Client: The target is a DUF7662 domain-containing protein from Deinococcus, with this sequence: MSKSSADYSPIGQFLSQQQEATCKLSFEQIERLLGFKLPFAARTLRPFWSMPKYQHIQGWTRQGWETERVDFVLETVTFKRSEGKKKR

The starting nanobody, numbered sequentially, is: QVQLQESGGGLVQAGESLRLSCAASGGTSGIWTQGWFRQAPGKEREFVASIVIKIEFTYAMDFVKGRFTISRDNSKNTLYLQMNSLKPEDTAVYYCAAKPGLGGRLSLGENLYWGQGTQVTVSS

The two are predicted to dock like this:
Amino acid sequence: MSKSSADYSPIGQFLSQQQEATCKLSFEQIERLLGFKLPFAARTLRPFWSMPKYQHIQGWTRQGWETERVDFVLETVTFKRSEGKKKR
Amino acid sequence: QVQLQESGGGLVQAGESLRLSCAASGGTSGIWTQGWFRQAPGKEREFVASIVIKIEFTYAMDFVKGRFTISRDNSKNTLYLQMNSLKPEDTAVYYCAAKPGLGGRLSLGENLYWGQGTQVTVSS
């Protein structure tokens, strides 16, 4: 029937509990947090992780984190805390 | 109600290796963060390393990187600390600790569950 929206908020929930200003996670670790496999776009397209228009990135940007880097060869994403940098 | 039991401590010579174990019981099947602390005589207890069980995310302090490796056997509900290239400065009581939920570095300010500790003594 209608498919449910994928929920990326577990990423932000994990990041909000980290004391460091940056956190690197592998795609596999992210899938374990999410409970589902990442789509092809996540494994191939940098905008999937960084474009503000996509609702799914709110799963971590609402917690004050942003994507710093994606490495498609190593299959990792580095997140950084947005501290000291606020936008209206 | 979690119970933690360390084992594997002992007396070793500098440069040798030792593996500590921490068996968990009493309801650690959920999402947990586990780790190791140590306390040398006359010093404050200090964090060594941790693992977030669900995602196998590990964190270790710089003073042990390259020498100590934290790991877990989920089928045995047992946390390990592999300690290589031991130095006399590593002499301490080593404590297993745990908290519910996702986390990273553990701190003494949190409400942690504790084991009773296992003594590691490294002679020169």
């Amino acid at each position: 029937m209608s498919k449910s929206s994928a929920d990326y908020s577990p990423i932000g929930q994990f990041l909000s509990q980290q004391q460091e200003a940056t956190c690197k996670l592998s795609f596999e670790q992210i899938e374990r947090l999410l409970g589902f496999k990442l789509p092809f776009a996540a494994r191939t397209l940098r905008p999937f992780w960084s474009m503000p228009k996509y609702q799914h990135i709110q799963g971590w940007t609402r917690q004050g984190w942003e994507t710093e880097r994606v490495d498609f060869v190593l299959e990792t994403v580095t997140f950084k805390r947005s501290e000291g940098k606020k936008k209206r | 109600q979690v119970q933690l039991q360390e084992s594997g401590g002992g007396l070793v010579q500098a440069g040798e290796s030792l593996r500590l174990s921490c068996a968990a019981s009493g309801g650690t099947s959920g999402i947990w963060t586990q780790g190791w602390f140590r306390q040398a005589p006359g010093k404050e207890r200090e964090f060594v390393a941790s693992i977030v069980i669900k995602i196998e995310f590990t964190y270790a302090m710089d003073f042990v990187k390259g020498r100590f490796t934290i790991s877990r056997d989920n089928s045995k509900n047992t946390l390990y600390l592999q300690m290589n290239s031991l130095k006399p400065e590593d002499t301490a009581v080593y404590y297993c600790a745990a908290k519910p939920g996702l986390g990273g570095r553990l701190s003494l300010g949190e409400n942690l569950y504790w084991g009773q500790g296992t003594q590691v003594t490294v002679s020169s």

Consultant: The structures are computed rather than measured, as is every verdict on whether a mutation strengthens, weakens or maintains binding.

Client: What happens when the binder has isoleucine 55 to glutamate together with glycine 103 to glutamine?

Consultant: The pair brings a large predicted loss. In the parent sequence, Ile55 in CDR2 rests against the target's Phe14, Arg32 and Leu33, while Gly103 in CDR3 only grazes the target. The variant has no reliable pose. A charge probably suits that largely hydrophobic patch poorly, but the mutations cannot be judged separately.

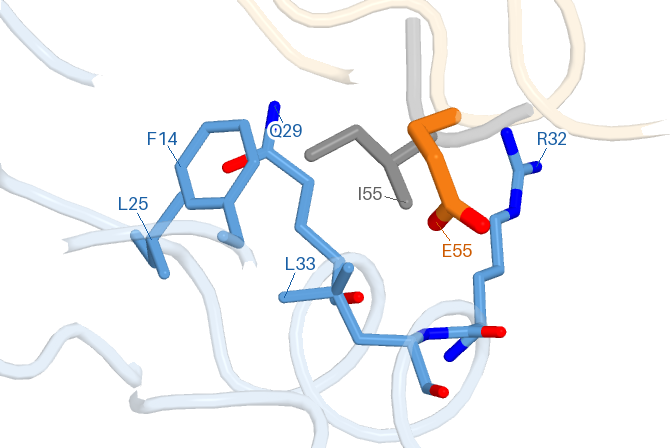
Isoleucine 55 to glutamate, overlaid on the parent's pose, with the old side chain gray, the new one orange, and target residues including Phe14, Arg32 and Leu33 blue. Dashes in these pictures mark polar contacts in a single prediction; the text goes by what most predictions agree on, which may be fewer bonds.

Client: And isoleucine 55 to glutamine, alone?

Consultant: It is strongly disfavored by the calculation, again without a dependable pose. Even an uncharged polar side chain seems a poor replacement against the target's Phe14 and Leu33.

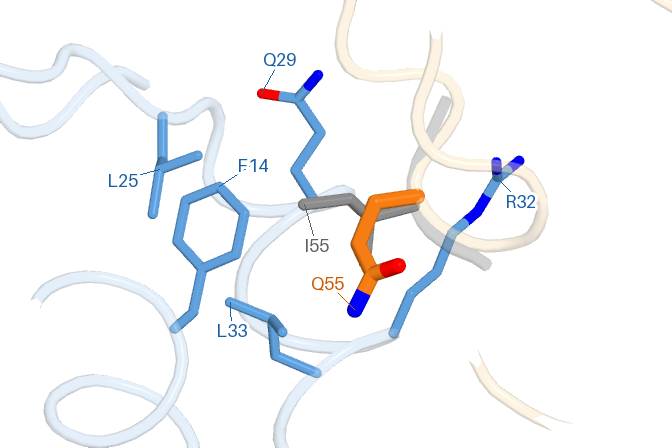
Isoleucine 55 to glutamine, overlaid on the parent's pose, beside target Phe14, Arg32 and Leu33.

Client: What about isoleucine 55 to aspartate?

Consultant: That is another large predicted loss, and the binder cannot be placed with confidence. Aspartate could in principle pair with the target's Arg32, but that prospect apparently cannot make up for isoleucine's hydrophobic packing.

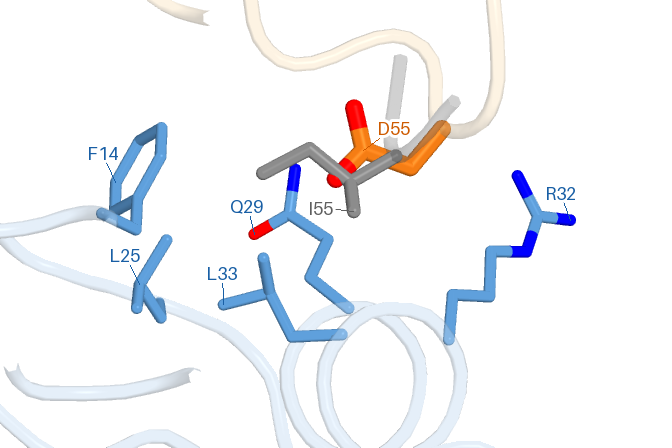
Isoleucine 55 to aspartate, overlaid on the parent's pose, near target Phe14, Arg32 and Leu33.

Client: How does isoleucine 31 to threonine fare?

Consultant: It gives a predicted gain and becomes the parent sequence. Neither residue at this CDR1 position keeps steady contact with the target. Elsewhere, the backbone of the binder's Ile55 gains a hydrogen bond to target Gln29, so the effect may be indirect, through how the loops settle.

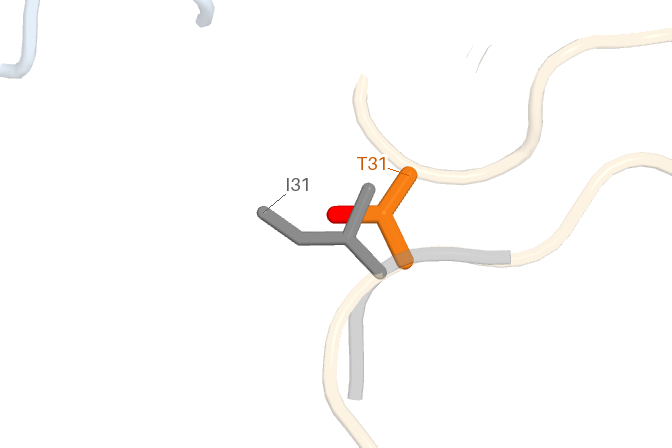
Isoleucine 31 to threonine, with no target residue near enough to draw.

Client: What of tyrosine 59 to histidine with glycine 104 to aspartate?

Consultant: The calculation disfavors the combination. His59 still touches the target's Glu20 but lacks tyrosine's hydrogen bond to it. Asp104 lies against target Gln18 without the backbone hydrogen bond that glycine makes there. Either missing bond could contribute.

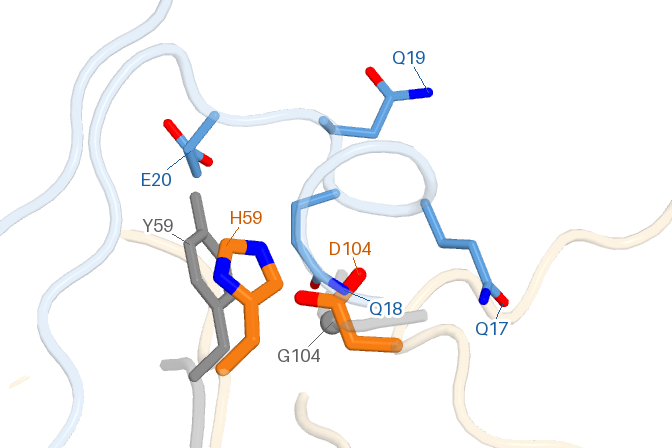
Tyrosine 59 to histidine and glycine 104 to aspartate, with target Gln18 and Glu20.

Client: And isoleucine 55 to leucine?

Consultant: The predicted loss is large. Leucine retains packing on the target's Phe14, Gln29 and Leu33, but trades packing on Arg32 for a backbone hydrogen bond to it. The binder's Gly104 also loses its bond to target Gln18. Since leucine differs from isoleucine only in where it branches, shape seems to matter here as well as hydrophobicity.

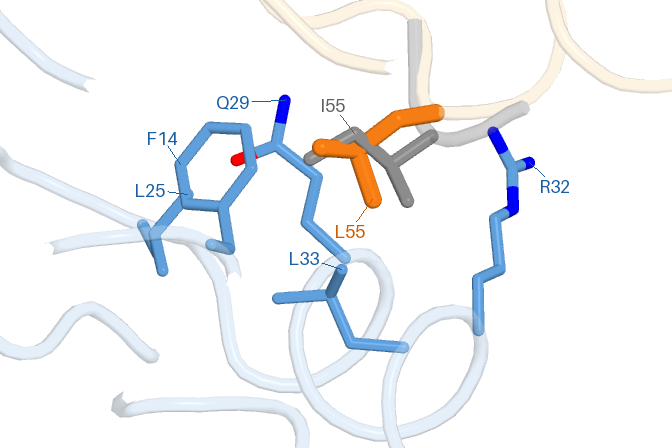
Isoleucine 55 to leucine, among target Phe14, Gln29, Arg32 and Leu33.

Client: What does phenylalanine 57 to tryptophan do alongside leucine 102 to glycine?

Consultant: Together they are disfavored. Trp57 keeps phenylalanine's contacts with the target's Phe14, Cys23 and Leu25, reaches Gln29, and hydrogen-bonds to the backbone of Lys24. Gly102, however, gives up leucine's packing on target Phe14 and its backbone bond to Gln18, and the binder's Gly104 lets go of Gln18 too. The CDR3 losses may outweigh the new contacts, though tryptophan's own effect is unknown.

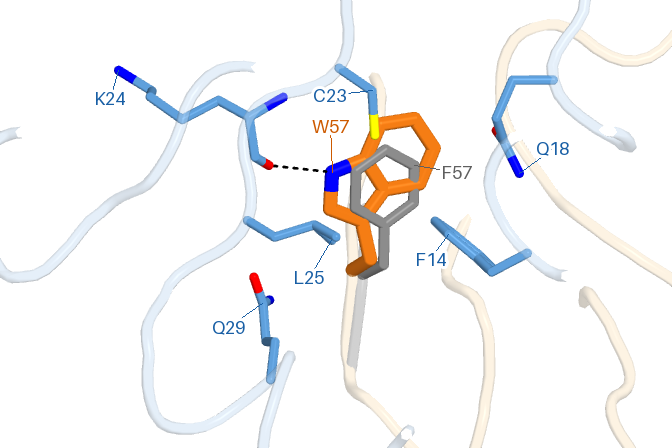
Phenylalanine 57 to tryptophan, with target Phe14, Cys23, Lys24, Leu25 and Gln29.

Client: How about arginine 105 to leucine?

Consultant: Predicted binding is essentially unchanged, and the parent sequence stays. Leucine lies against the target's Gln19 as arginine does, but without the backbone hydrogen bond. Neither that bond nor the positive charge looks essential.

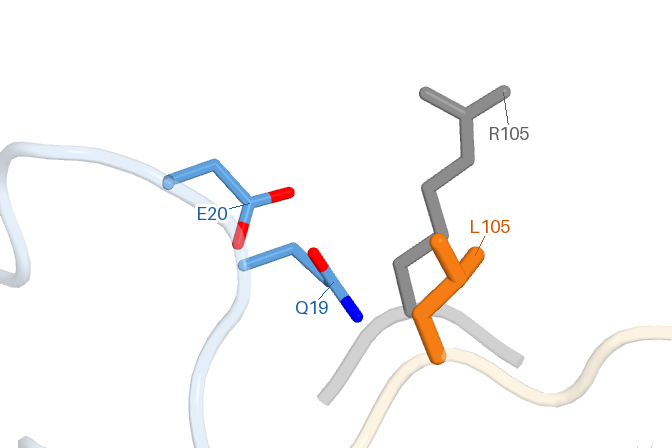
Arginine 105 to leucine, beside target Gln19 and Glu20.

Client: And isoleucine 55 to serine?

Consultant: The result is a predicted loss. The binder adopts a different pose, in which Ser55 has no lasting contact with the target. Small, polar serine probably cannot anchor CDR2 against the target's Phe14 and Leu33 as isoleucine does.

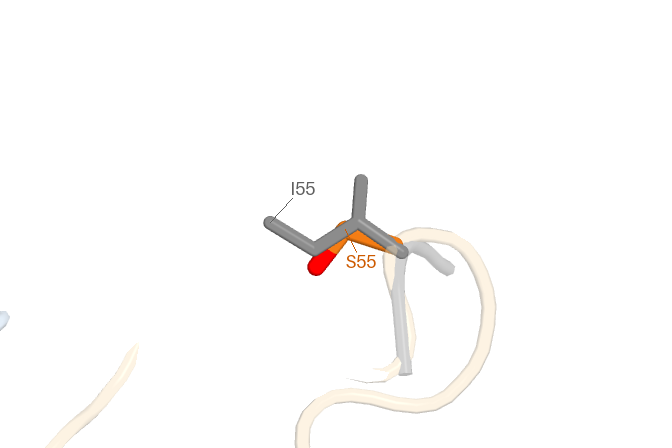
Isoleucine 55 to serine, with the parent overlaid on the new pose and no target residue near enough to draw.

Client: What comes of glycine 101 to leucine?

Consultant: It is disfavored by the calculation. Like glycine, leucine only brushes the target's Gln17. The binder's Arg105 gains a salt bridge to target Glu20, but its Gly104 loses the backbone bond to Gln18. Glycine may allow a CDR3 shape that leucine hinders.

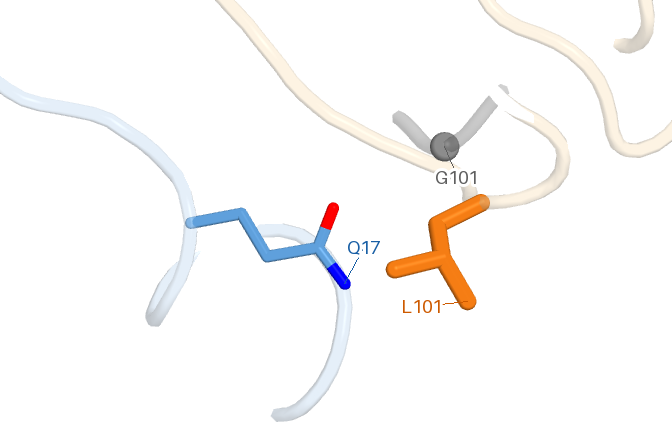
Glycine 101 to leucine, near target Gln17.

Client: What about leucine 102 to glutamine?

Consultant: The calculation is neutral on it, so leucine stays. Glutamine preserves both the packing on the target's Phe14 and the backbone hydrogen bonds to Gln17 and Gln18. This position seems to tolerate a polar tip if those contacts survive.

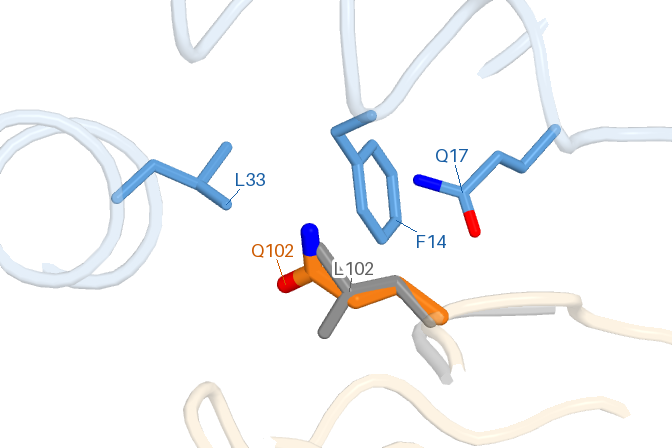
Leucine 102 to glutamine, with target Phe14, Gln17 and Leu33.

Client: And phenylalanine 57 to leucine?

Consultant: There is little predicted change, and it is not carried forward. The smaller side chain keeps the target's Phe14 but no longer reaches Cys23 or Leu25. The binder's Tyr59 moves its hydrogen bond from target Glu20 to Gln18, and its Glu56 gains packing on target Arg32, which may compensate.

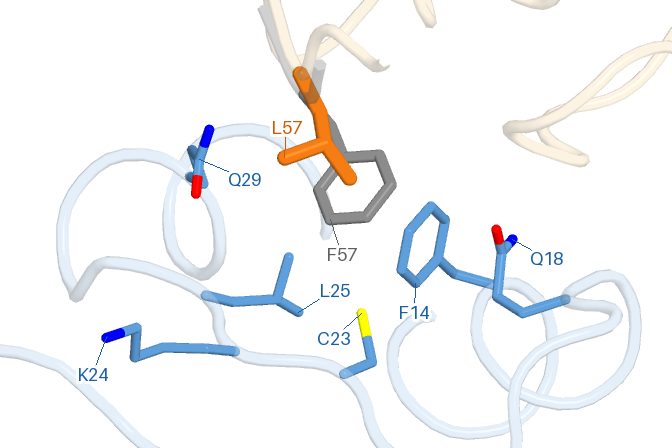
Phenylalanine 57 to leucine, near target Phe14, Cys23 and Leu25.

Client: How does isoleucine 55 to methionine with phenylalanine 57 to glutamine turn out?

Consultant: A large loss is predicted, with no trustworthy pose. Both original side chains press on the target's Phe14 and its hydrophobic neighbors. Making one more flexible and the other polar plausibly undoes that fit, though their shares cannot be separated.

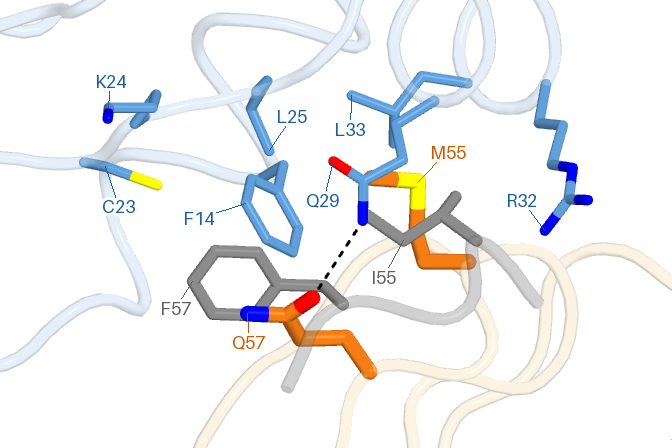
Isoleucine 55 to methionine and phenylalanine 57 to glutamine, with target Phe14, Cys23, Leu25 and Leu33.

Client: What if glycine 101 to leucine comes with glycine 104 to asparagine?

Consultant: This variant is disfavored. Leu101 has no steady target contact. Asn104 touches the target's Gln18 and hydrogen-bonds to the backbone of Gln19, but glycine's backbone bond to Gln18 is gone. Leu101 is already a predicted loss alone, so asparagine cannot be singled out.

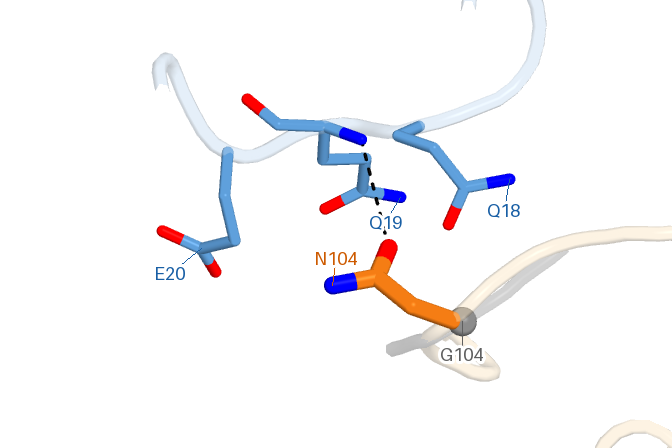
Glycine 104 to asparagine, beside target Gln18, Gln19 and Glu20.

Client: And leucine 102 to methionine?

Consultant: It is favored by the calculation and joins the parent sequence. Methionine keeps the packing on the target's Phe14 and the backbone bonds to Gln17 and Gln18, and also reaches Leu33. Its longer, flexible, nonpolar side chain probably covers the hydrophobic patch more fully.

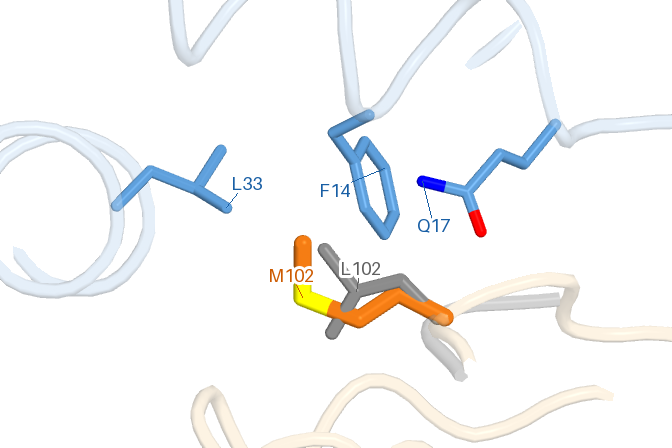
Leucine 102 to methionine, with target Phe14, Gln17 and Leu33.

Client: With Met102 in place, what does phenylalanine 57 to leucine do?

Consultant: Here it gives a predicted loss. Leu57 touches the target's Phe14 and Leu25 but misses Cys23. The binder's Tyr59 again switches its hydrogen bond from target Glu20 to Gln18, and its Val52 loses contact with target Phe14. A mutation tolerated in one parent sequence can evidently be disfavored in another.

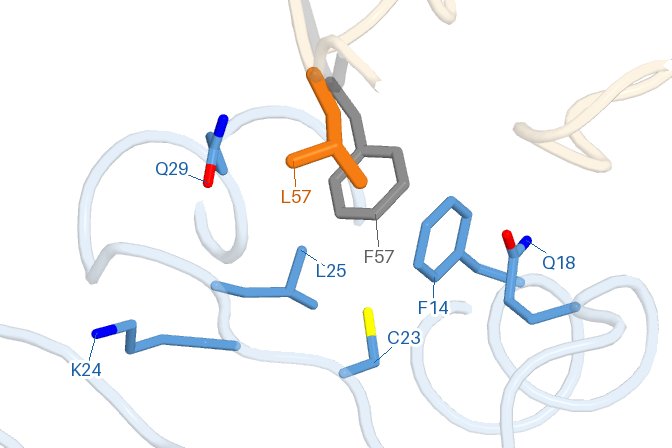
Phenylalanine 57 to leucine in the Met102 background, near target Phe14, Cys23 and Leu25.

Client: What about glycine 103 to proline with asparagine 111 to isoleucine?

Consultant: The pair yields a predicted gain and is carried forward. Pro103, like glycine, only skims the target's Gln17 and Gln18, and binder position 111 has no steady target contact before or after. The contacts do not explain the result. Proline might stiffen CDR3 in a useful shape, but neither mutation can be credited alone.

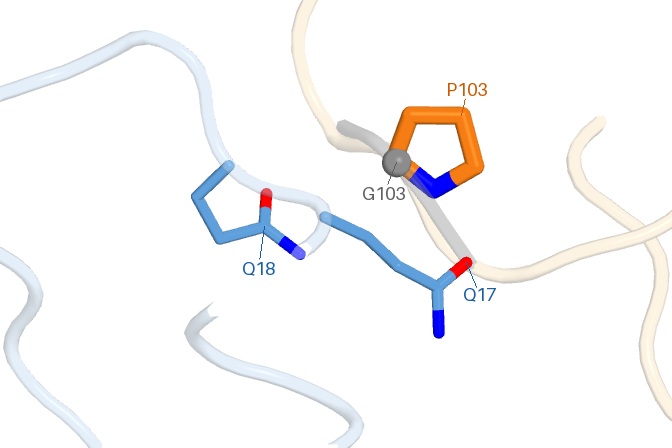
Glycine 103 to proline, beside target Gln17 and Gln18.

Client: Which design is best overall?

Consultant: The one combining isoleucine 31 to threonine, leucine 102 to methionine, glycine 103 to proline and asparagine 111 to isoleucine. It shows a large predicted gain over the start, with a confidently modelled interface. Its sequence is: QVQLQESGGGLVQAGESLRLSCAASGGTSGTWTQGWFRQAPGKEREFVASIVIKIEFTYAMDFVKGRFTISRDNSKNTLYLQMNSLKPEDTAVYYCAAKPGMPGRLSLGEILYWGQGTQVTVSS

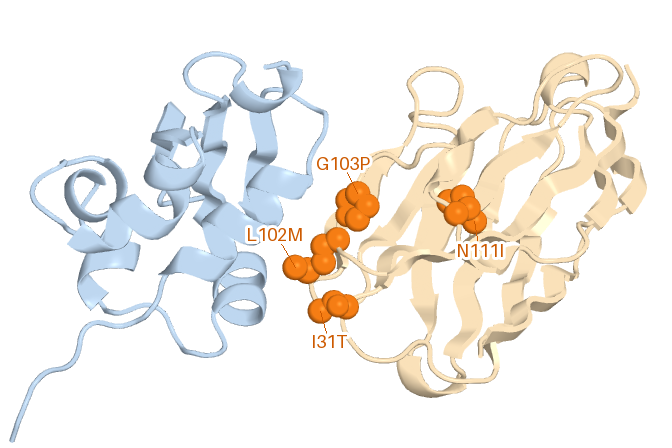
The whole final complex, with the target pale blue, the binder pale orange, and side chains that differ from the start as orange spheres.

Client: So what does this target want from a binder?

Consultant: The predictions favor close-fitting hydrophobic side chains around the target's Phe14, which the binder's Val52, Ile55, Phe57 and Met102 all touch. Position 55 is the most demanding, preferring isoleucine to every replacement tried. At 57, phenylalanine's ring spans to the target's Cys23 and Leu25, and at 102, methionine bridges to target Leu33.

Polar contacts surround that core. The binder's Glu56 forms a salt bridge with target Arg32, although it is never varied. Its Tyr59 and Arg105 engage target Glu20, with the arginine appearing replaceable. The CDR3 backbone at 102 and 104 hydrogen-bonds to the target's Gln17 and Gln18, and every modelled pose that loses the Gly104 bond comes with a predicted loss.

The predictions therefore favor keeping glycine at binder position 101 and, less certainly, at 104. They argue against charged, polar or differently branched residues at 55, a smaller side chain at 57 once Met102 is present, and mutations that pull CDR3 away from the target's Gln18.